Interviewer: What chemical problem does this site pose?

Designer: The target, a cytochrome c domain-containing protein from Pseudomonadota, presents greasy helical surfaces mixed with acidic and basic side chains and bordered by loops. A binder has to cover nonpolar atoms while accommodating the charges beside them. All structures here are modeled, and every binding effect is a prediction drawn from them.

Interviewer: The target sequence is: MVLAGLSACSAAKQEPATADLQWAETSRPVNARLAESYERSCMVCHARNGSGAPLAGFAPHWKQRLEKGIDQLVQHASDGFNAMPAMGQCNDCSADDLRALTLFMARSGT

The starting binder, a 92-residue minibinder, is: MFLIFIKEFKRLVKKGEDSEALQEVFIQTIREFIKTGEIKKLSDEDLKEITKELKEFLKELKKNGYKNKEIIEVLEELLEKLEEELERRKNQ

The predicted pose of the binder on its target:
């Protein structure tokens, strides 16, 4: 709700701005195979605001998650967690691929 | 956040879990961090701590004969830029 934006003094998180959404939509791992998997399996949820998933490259969504350790994040992605299906439905991803894709998304795009 | 990113990659290297795919993502991230001027946005505390962490990490990588020279190269470039920014701030 728009009214929630007036409570900025208590909020640690910001809403994604246009630049954050553009980064999430356009940025890819430079590895072509990884980029193909990312486009197919991750972007539908992580490259758009409003999906409920943390937005790729938007640090406020990822900071607390990453503070718990990348191993926990990868374990959740591998087994499925909340609304995220097992392996993110990436049928050809290895555990190493998931680790790399998770770190790519958890980086700061700004 | 950037410090957390560095520490997590370092931890994965120590565990031998830094796949080629992960190494490529790390290199990409560091190069973009340098290119986009993010170093100048670091707090004084983060700048100092990241610089210290990076010096230690580079020493360990070289001591252990780390294979991916591009990782060492990009971290050396980052360290150089961080030290330049530290020096710039000392002159203020």
């Amino acid at each position: 709700m728009v009214l929630a934006g007036l409570s900025a003094c208590s909020a640690a998180k910001q809403e994604p701005a246009t630049a954050d959404l553009q980064w999430a939509e356009t940025s890819r791992p430079v590895n072509a195979r990884l980029a193909e998997s990312y486009e197919r399996s991750c972007m539908v949820c992580h490259a758009r605001n409003g999906s409920g998933a943390p937005l790729a490259g938007f640090a406020p969504h990822w900071k607390q998650r990453l503070e718990k350790g990348i191993d926990q994040l990868v374990q959740h992605a591998s087994d499925g967690f909340n609304a995220m299906p097992a392996m993110g439905q990436c049928n050809d991803c290895s555990a190493d691929d998931l680790r790399a894709l998770t770190l790519f998304m958890a980086r700061s795009g700004t | 956040m950037f410090l957390i990113f560095i520490k997590e990659f370092k931890r994965l290297v120590k565990k031998g879990e830094d796949s080629e795919a992960l190494q490529e993502v790390f290199i990409q991230t560091i190069r973009e961090f340098i290119k986009t001027g993010e170093i100048k946005k670091l707090s004084d505390e983060d700048l100092k701590e990241i610089t210290k962490e990076l010096k230690e990490f580079l020493k360990e990588l070289k001591k252990n004969g780390y294979k991916n020279k591009e990782i060492i190269e990009v971290l050396e470039e980052l360290l150089e830029k961080l030290e330049e920014e530290l020096e710039r701030r000392k002159n203020q």

Each variant builds on the best so far, our working design. Does Val25→Ala, in the binder's second helix, gain or lose predicted affinity?

Designer: It loses a great deal. Val25 rests against the target's Ala100 and Phe104, and with alanine the model finds no reliable binding arrangement. Removing two methyl groups probably leaves this nonpolar patch underfilled.

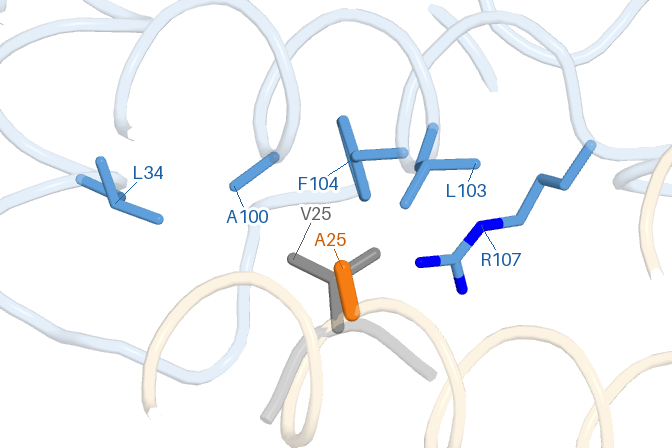
Val25→Ala near the target's Ala100, Leu103 and Phe104, with the old side chain gray, the new one orange and target residues blue. In every panel, a dashed line is a polar contact in that particular model; only those that persist from model to model count as bonds in the text.

Interviewer: Your verdict on Phe5→Met, in the first helix: tighter, looser or the same?

Designer: About the same, as predicted. Phe5 lies against the target's Leu103. Methionine keeps that contact and reaches Ala106 and Arg107, so a flexible nonpolar chain seems an adequate substitute for the ring. The working design keeps phenylalanine.

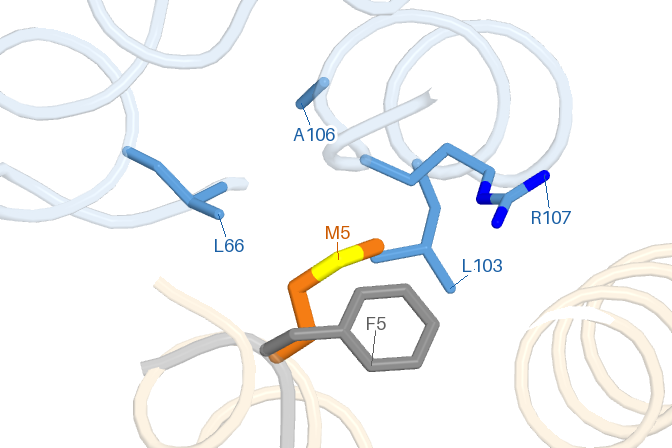
Phe5→Met beside the target's Leu103, Ala106 and Arg107.

Interviewer: Is Met1→Glu with Gln28→Ile an upgrade?

Designer: No, a steep predicted downgrade, with no dependable docking. The binder's terminal Met1 covers the target's Ala59, Trp62 and Lys63, while Gln28, in the second helix, hydrogen-bonds to the backbone of the target's Arg28 and Val30. Glutamate brings charge to a greasy contact, and isoleucine cannot form those bonds. Either could be responsible.

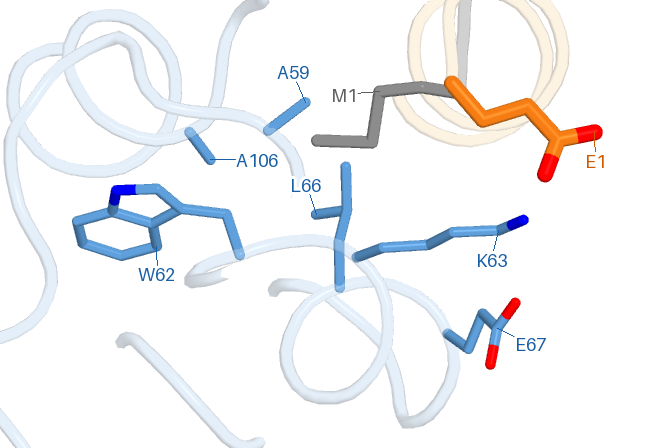
Met1→Glu near the target's Ala59, Trp62 and Lys63, with the variant laid onto the earlier design's pose.

Interviewer: Would Leu12→Gln with Gln28→Met outcompete the working design?

Designer: No, it is expected to lose. In the first helix, Gln12 preserves leucine's contacts with the target's Ile70 and Arg99 and adds a hydrogen bond to Arg99. Met28 touches the target's Val30 and Phe104 but gives up the backbone bonds. That loss may outweigh the new contacts, though the pair doesn't separate the effects.

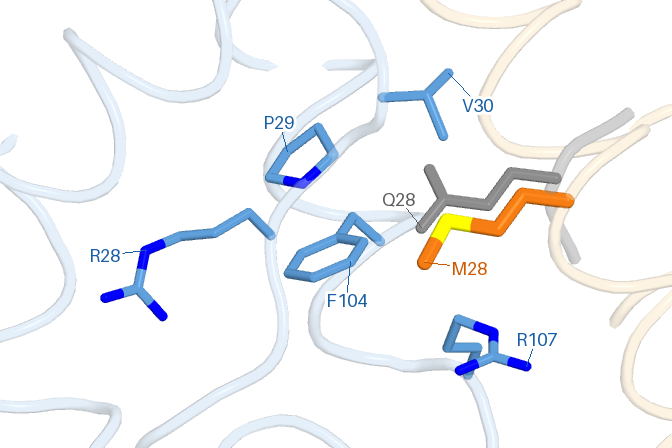
Gln28→Met among the target's Arg28, Pro29, Val30 and Phe104.

Interviewer: Does Glu8→Leu, in the first helix, improve binding?

Designer: Predicted binding is neither better nor worse. Glu8 hydrogen-bonds to the backbone of the target's Ile70, whereas leucine nestles against that residue. Nonpolar contact apparently compensates for the bond. Glutamate stays.

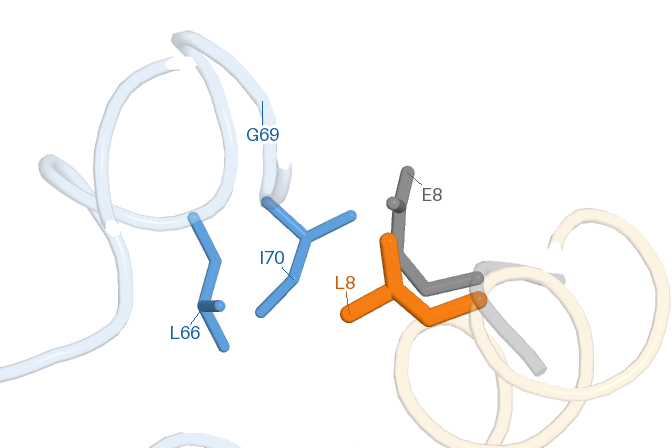
Glu8→Leu beside the target's Leu66, Gly69 and Ile70.

Interviewer: Does Val25→Tyr with Gln28→Leu gain or lose affinity?

Designer: It loses heavily in the prediction, and no convincing complex forms. Tyrosine may be too bulky for valine's place against the target's Ala100 and Phe104, and leucine cannot reproduce glutamine's bonds to the target loop. The blame can't be divided.

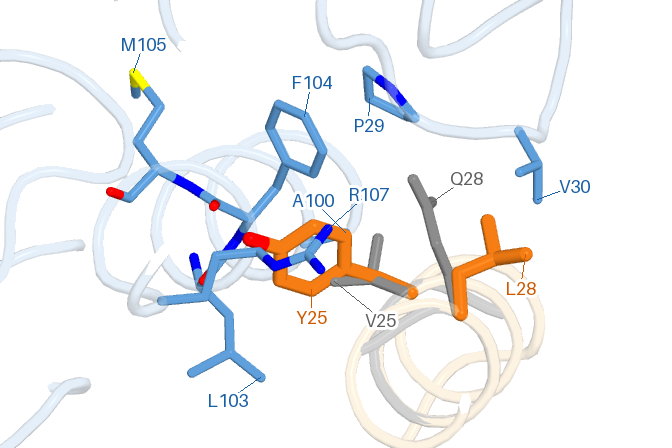
Val25→Tyr and Gln28→Leu near the target's Val30, Ala100 and Phe104, with the variant laid onto the earlier design's pose.

Interviewer: Tighter, looser or the same for Glu17→Tyr with Lys41→Arg, both in binder loops?

Designer: Tighter, by prediction, and this becomes the working design. Glu17 forms a salt bridge with the target's Arg99 but sits near the like-charged Asp71. Tyrosine lies against Arg99 without a charge, plausibly relieving that repulsion. Lys41 has no lasting target contact, and Arg41 only grazes the target's Thr110. The contacts point toward tyrosine, but neither swap is tested alone.

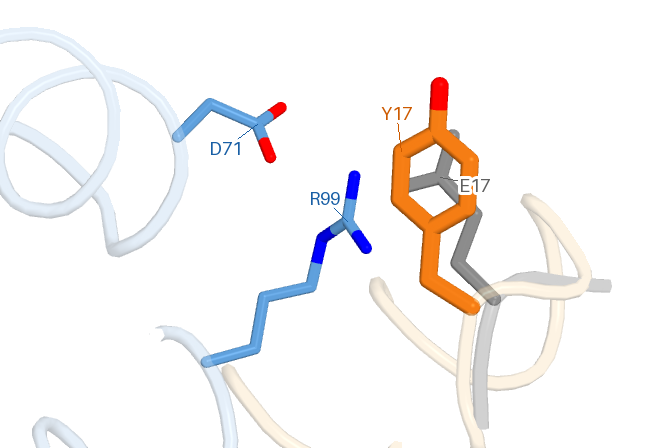
Glu17→Tyr beside the target's Asp71 and Arg99.

Interviewer: Is Glu8→Lys with Ala21→Arg an upgrade on that?

Designer: No, a large predicted downgrade, without a trustworthy pose. In the working design, Glu8 contacts the target's Leu66, Gly69 and Ile70, and lysine cannot accept its backbone hydrogen bond. Leucine is tolerated there, though, so the lost bond seems an insufficient explanation. Ala21, in the second helix, meets the target's Leu34, where arginine may be too large. Added positive charge at either position could also hurt.

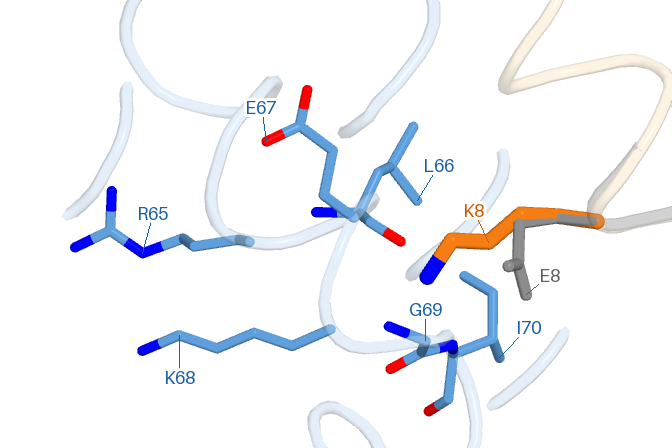
Glu8→Lys near the target's Leu66, Gly69 and Ile70, with the variant laid onto the earlier design's pose.

Interviewer: Would Gln28→Met by itself outcompete the working design?

Designer: No, it is expected to lose badly. Methionine again touches the target's Val30 and Phe104, surrendering the Pro29 contact and the backbone bonds to Arg28 and Val30. With the swap isolated, I infer that this loop needs a hydrogen-bonding partner. The contacts don't explain why the earlier pairing with Gln12, on a different background, suffers less.

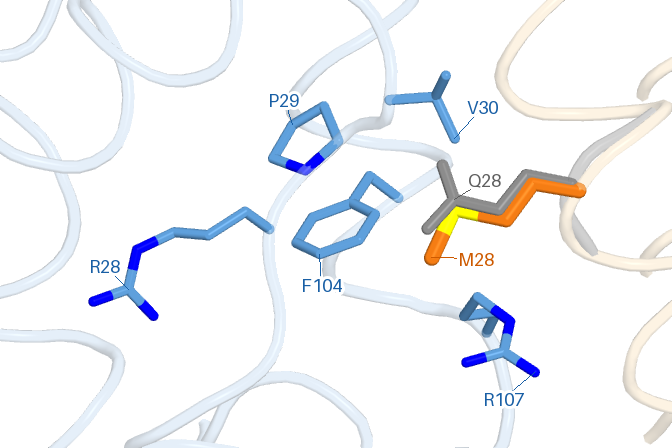
Gln28→Met beside the target's Arg28, Pro29, Val30 and Phe104.

Interviewer: Does Ala21→Trp with Thr29→Trp improve binding?

Designer: No, it is a severe predicted regression, with no settled placement on the target. Both sit in the second helix, Ala21 against the target's Leu34 and Thr29 against its Arg107. Large indole rings probably crowd spaces suited to small residues, although one ring alone might do the damage.

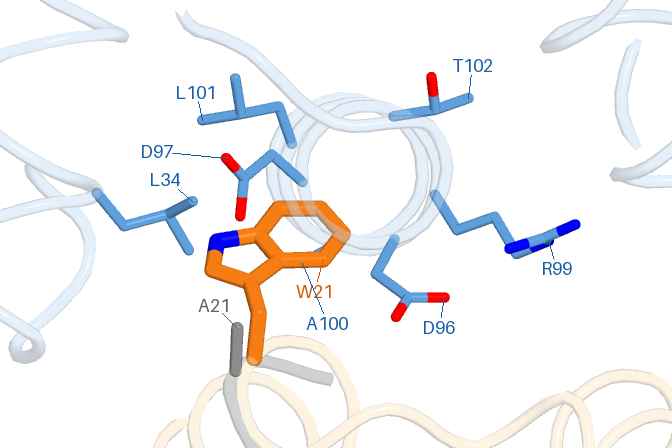
Ala21→Trp near the target's Leu34 and Ala100, with the variant laid onto the earlier design's pose.

Interviewer: Does Leu12→Lys with Arg41→Gln gain or lose affinity?

Designer: It loses much of its predicted affinity. Leu12 covers the target's Ile70, but lysine leaves that residue and brings its positive charge next to the target's Arg99. Gln41 drops the faint Thr110 contact. Repulsion and lost packing at position 12 look the likelier cause, though it isn't isolated.

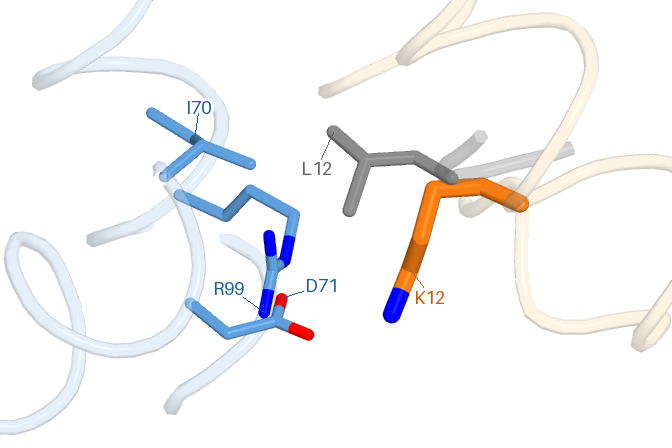
Leu12→Lys near the target's Ile70, Asp71 and Arg99.

Interviewer: What is the verdict on Glu32→Lys, in the second helix?

Designer: Much looser, the model predicts. Glu32 makes a salt bridge with the target's Arg107. Lysine instead hydrogen-bonds to the backbone of the target's Ser108 and touches Gly109, while the binder's Phe5 also loses Arg107. The new bond appears to be poor compensation for the charge pair.

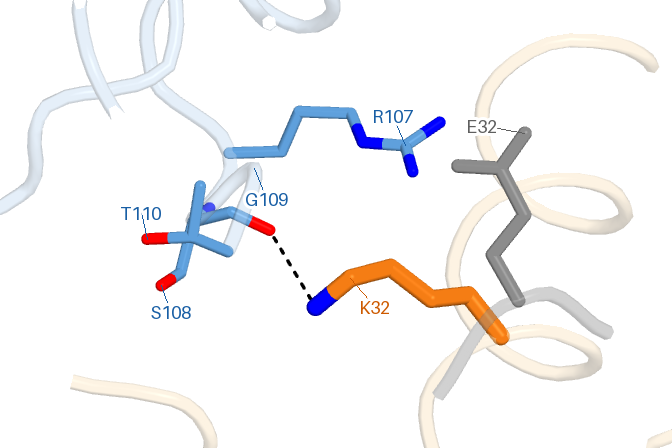
Glu32→Lys beside the target's Arg107, Ser108 and Gly109.

Interviewer: Is Leu22→Val, also in the second helix, an upgrade?

Designer: No, a sideways move in predicted binding. Leucine contacts the target's Ala100 and Leu103, and the shorter valine contacts Arg99 and Ala100. Elsewhere, the binder's Glu8 gains a salt bridge to Arg99, while its Met1 and Ile4 lose some packing. These shifts may cancel. Leucine stays.

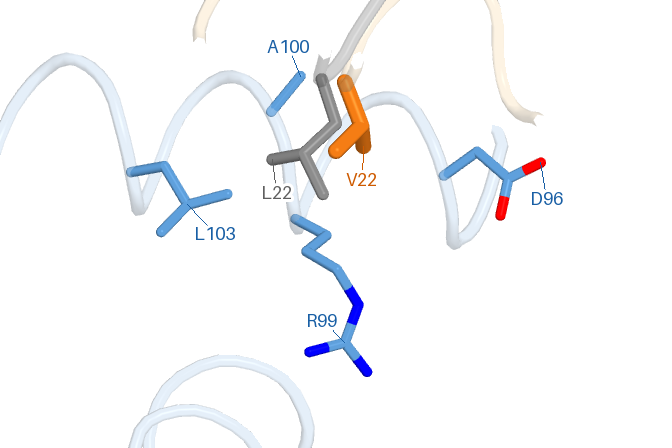
Leu22→Val among the target's Arg99, Ala100 and Leu103.

Interviewer: Would Glu8→Leu with Phe9→Met, neighbors in the first helix, outcompete the working design?

Designer: No, it would plausibly lose. Leu8 keeps the target's Leu66 and Ile70 but lacks the backbone bond. Phe9 only brushes the target's Leu103, and methionine makes no stable contact. The binder's Phe5 also loses Arg107, and its Leu22 loses Leu103. Since Leu8 is neutral on the starting design, Phe9 may be bracing its neighbors, but the changed background leaves that uncertain.

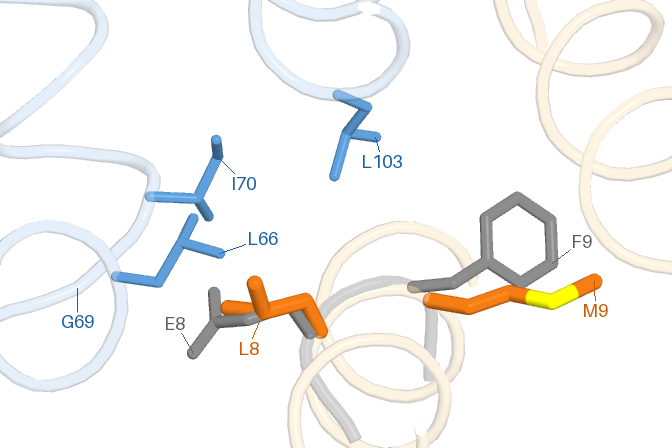
Glu8→Leu and Phe9→Met with the target's Leu66, Gly69, Ile70 and Leu103.

Interviewer: Does Phe9→Glu with Tyr17→Pro improve binding?

Designer: No, the prediction is a major regression. Glu9 gains a salt bridge with the target's Arg99, but Pro17 abandons tyrosine's contact with that residue. Putting a charge in place of Phe9 may disturb the binder's own packing, and proline may distort its loop. Whichever matters more, the salt bridge doesn't rescue the pair.

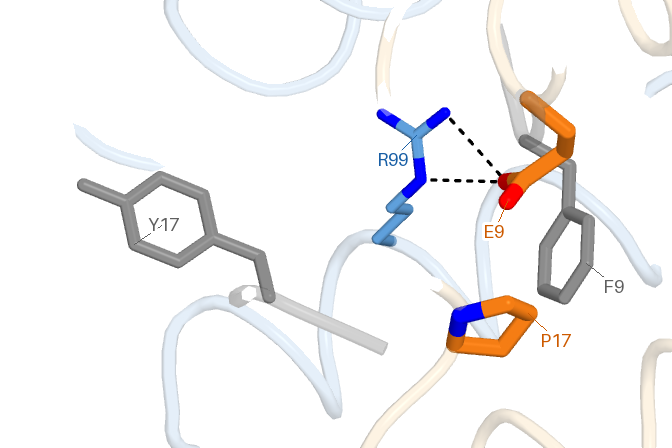
Tyr17→Pro and Phe9→Glu near the target's Arg99, with the old binder laid onto the new pose.

Interviewer: Does Leu22→Val with Arg41→Tyr gain or lose affinity?

Designer: Neither; predicted affinity is essentially unchanged. Valine again exchanges the target's Leu103 for Arg99, and Tyr41 loses the slight touch on Thr110. Since Val22 alone is also neutral, position 41 seems to contribute little. Neither swap is kept.

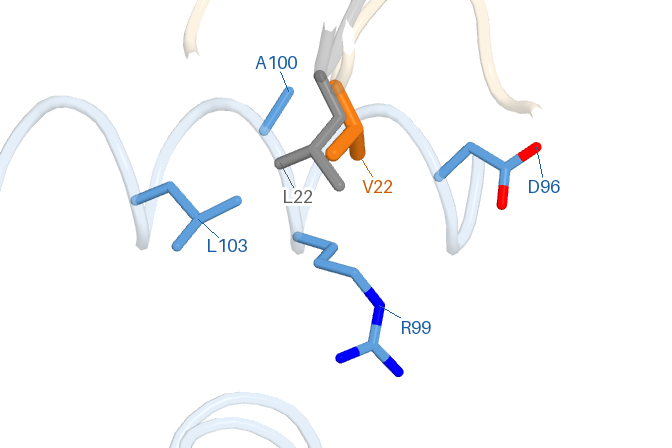
Leu22→Val near the target's Asp96, Arg99, Ala100 and Leu103.

Interviewer: Tighter, looser or the same for Ile4→Leu, in the first helix?

Designer: Tighter in the prediction, so it joins the working design. Isoleucine contacts the target's Lys63, Leu66 and Glu67, while leucine retains only Lys63 and Glu67. The binder's Tyr17 gains contact with the target's Asp71, though its Glu8 also approaches that like charge. The contacts don't readily explain the gain. Leucine's different branching, or its greater preference for helices, may help.

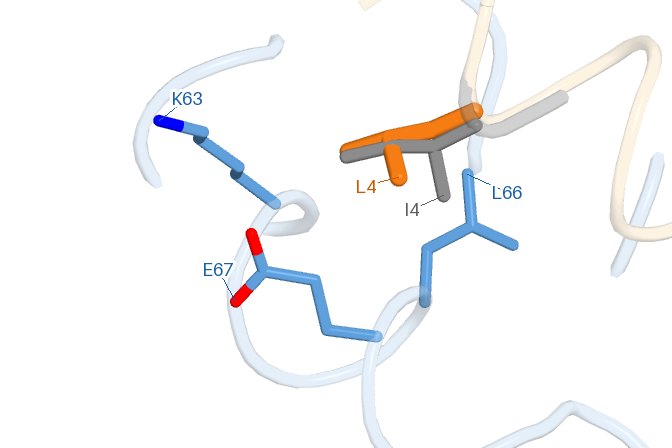
Ile4→Leu beside the target's Lys63, Leu66 and Glu67.

Interviewer: Which design comes out best overall?

Designer: The one carrying Ile4→Leu, Glu17→Tyr and Lys41→Arg, which is predicted to bind far better than the start, with a confidently modeled interface.

Its sequence is: MFLLFIKEFKRLVKKGYDSEALQEVFIQTIREFIKTGEIKRLSDEDLKEITKELKEFLKELKKNGYKNKEIIEVLEELLEKLEEELERRKNQ

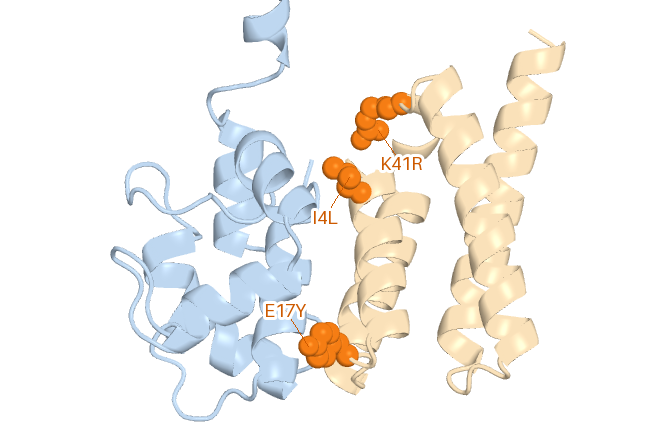
The whole final complex, with the target pale blue, the binder pale orange and side chains that differ from the start as orange spheres.

Interviewer: So what does this target want from a binder?

Designer: The predictions favor nonpolar side chains of moderate size at the center, especially the binder's Val25 against the target's Ala100, Leu103 and Phe104. Binder positions 5 and 22 are more forgiving, taking phenylalanine or methionine and leucine or valine respectively. Leucine is preferred to isoleucine at position 4.

Around that center, they favor specific polar partners: the binder's Gln28 for the backbone of the target's Arg28 and Val30, and its Glu32 for the target's Arg107. The binder's Arg11 and Lys15 pair with the target's Asp71, though neither is varied. Evidence from paired swaps supports an uncharged Tyr17 between the target's Asp71 and Arg99, and keeping the binder's Met1, Phe9 and Leu12 nonpolar.

They disfavor shrinking Val25, making position 28 nonpolar and reversing the charge at 32. Less certainly, they disfavor bulk at binder positions 21, 25 and 29, lysine at 8 or 12, and proline at 17.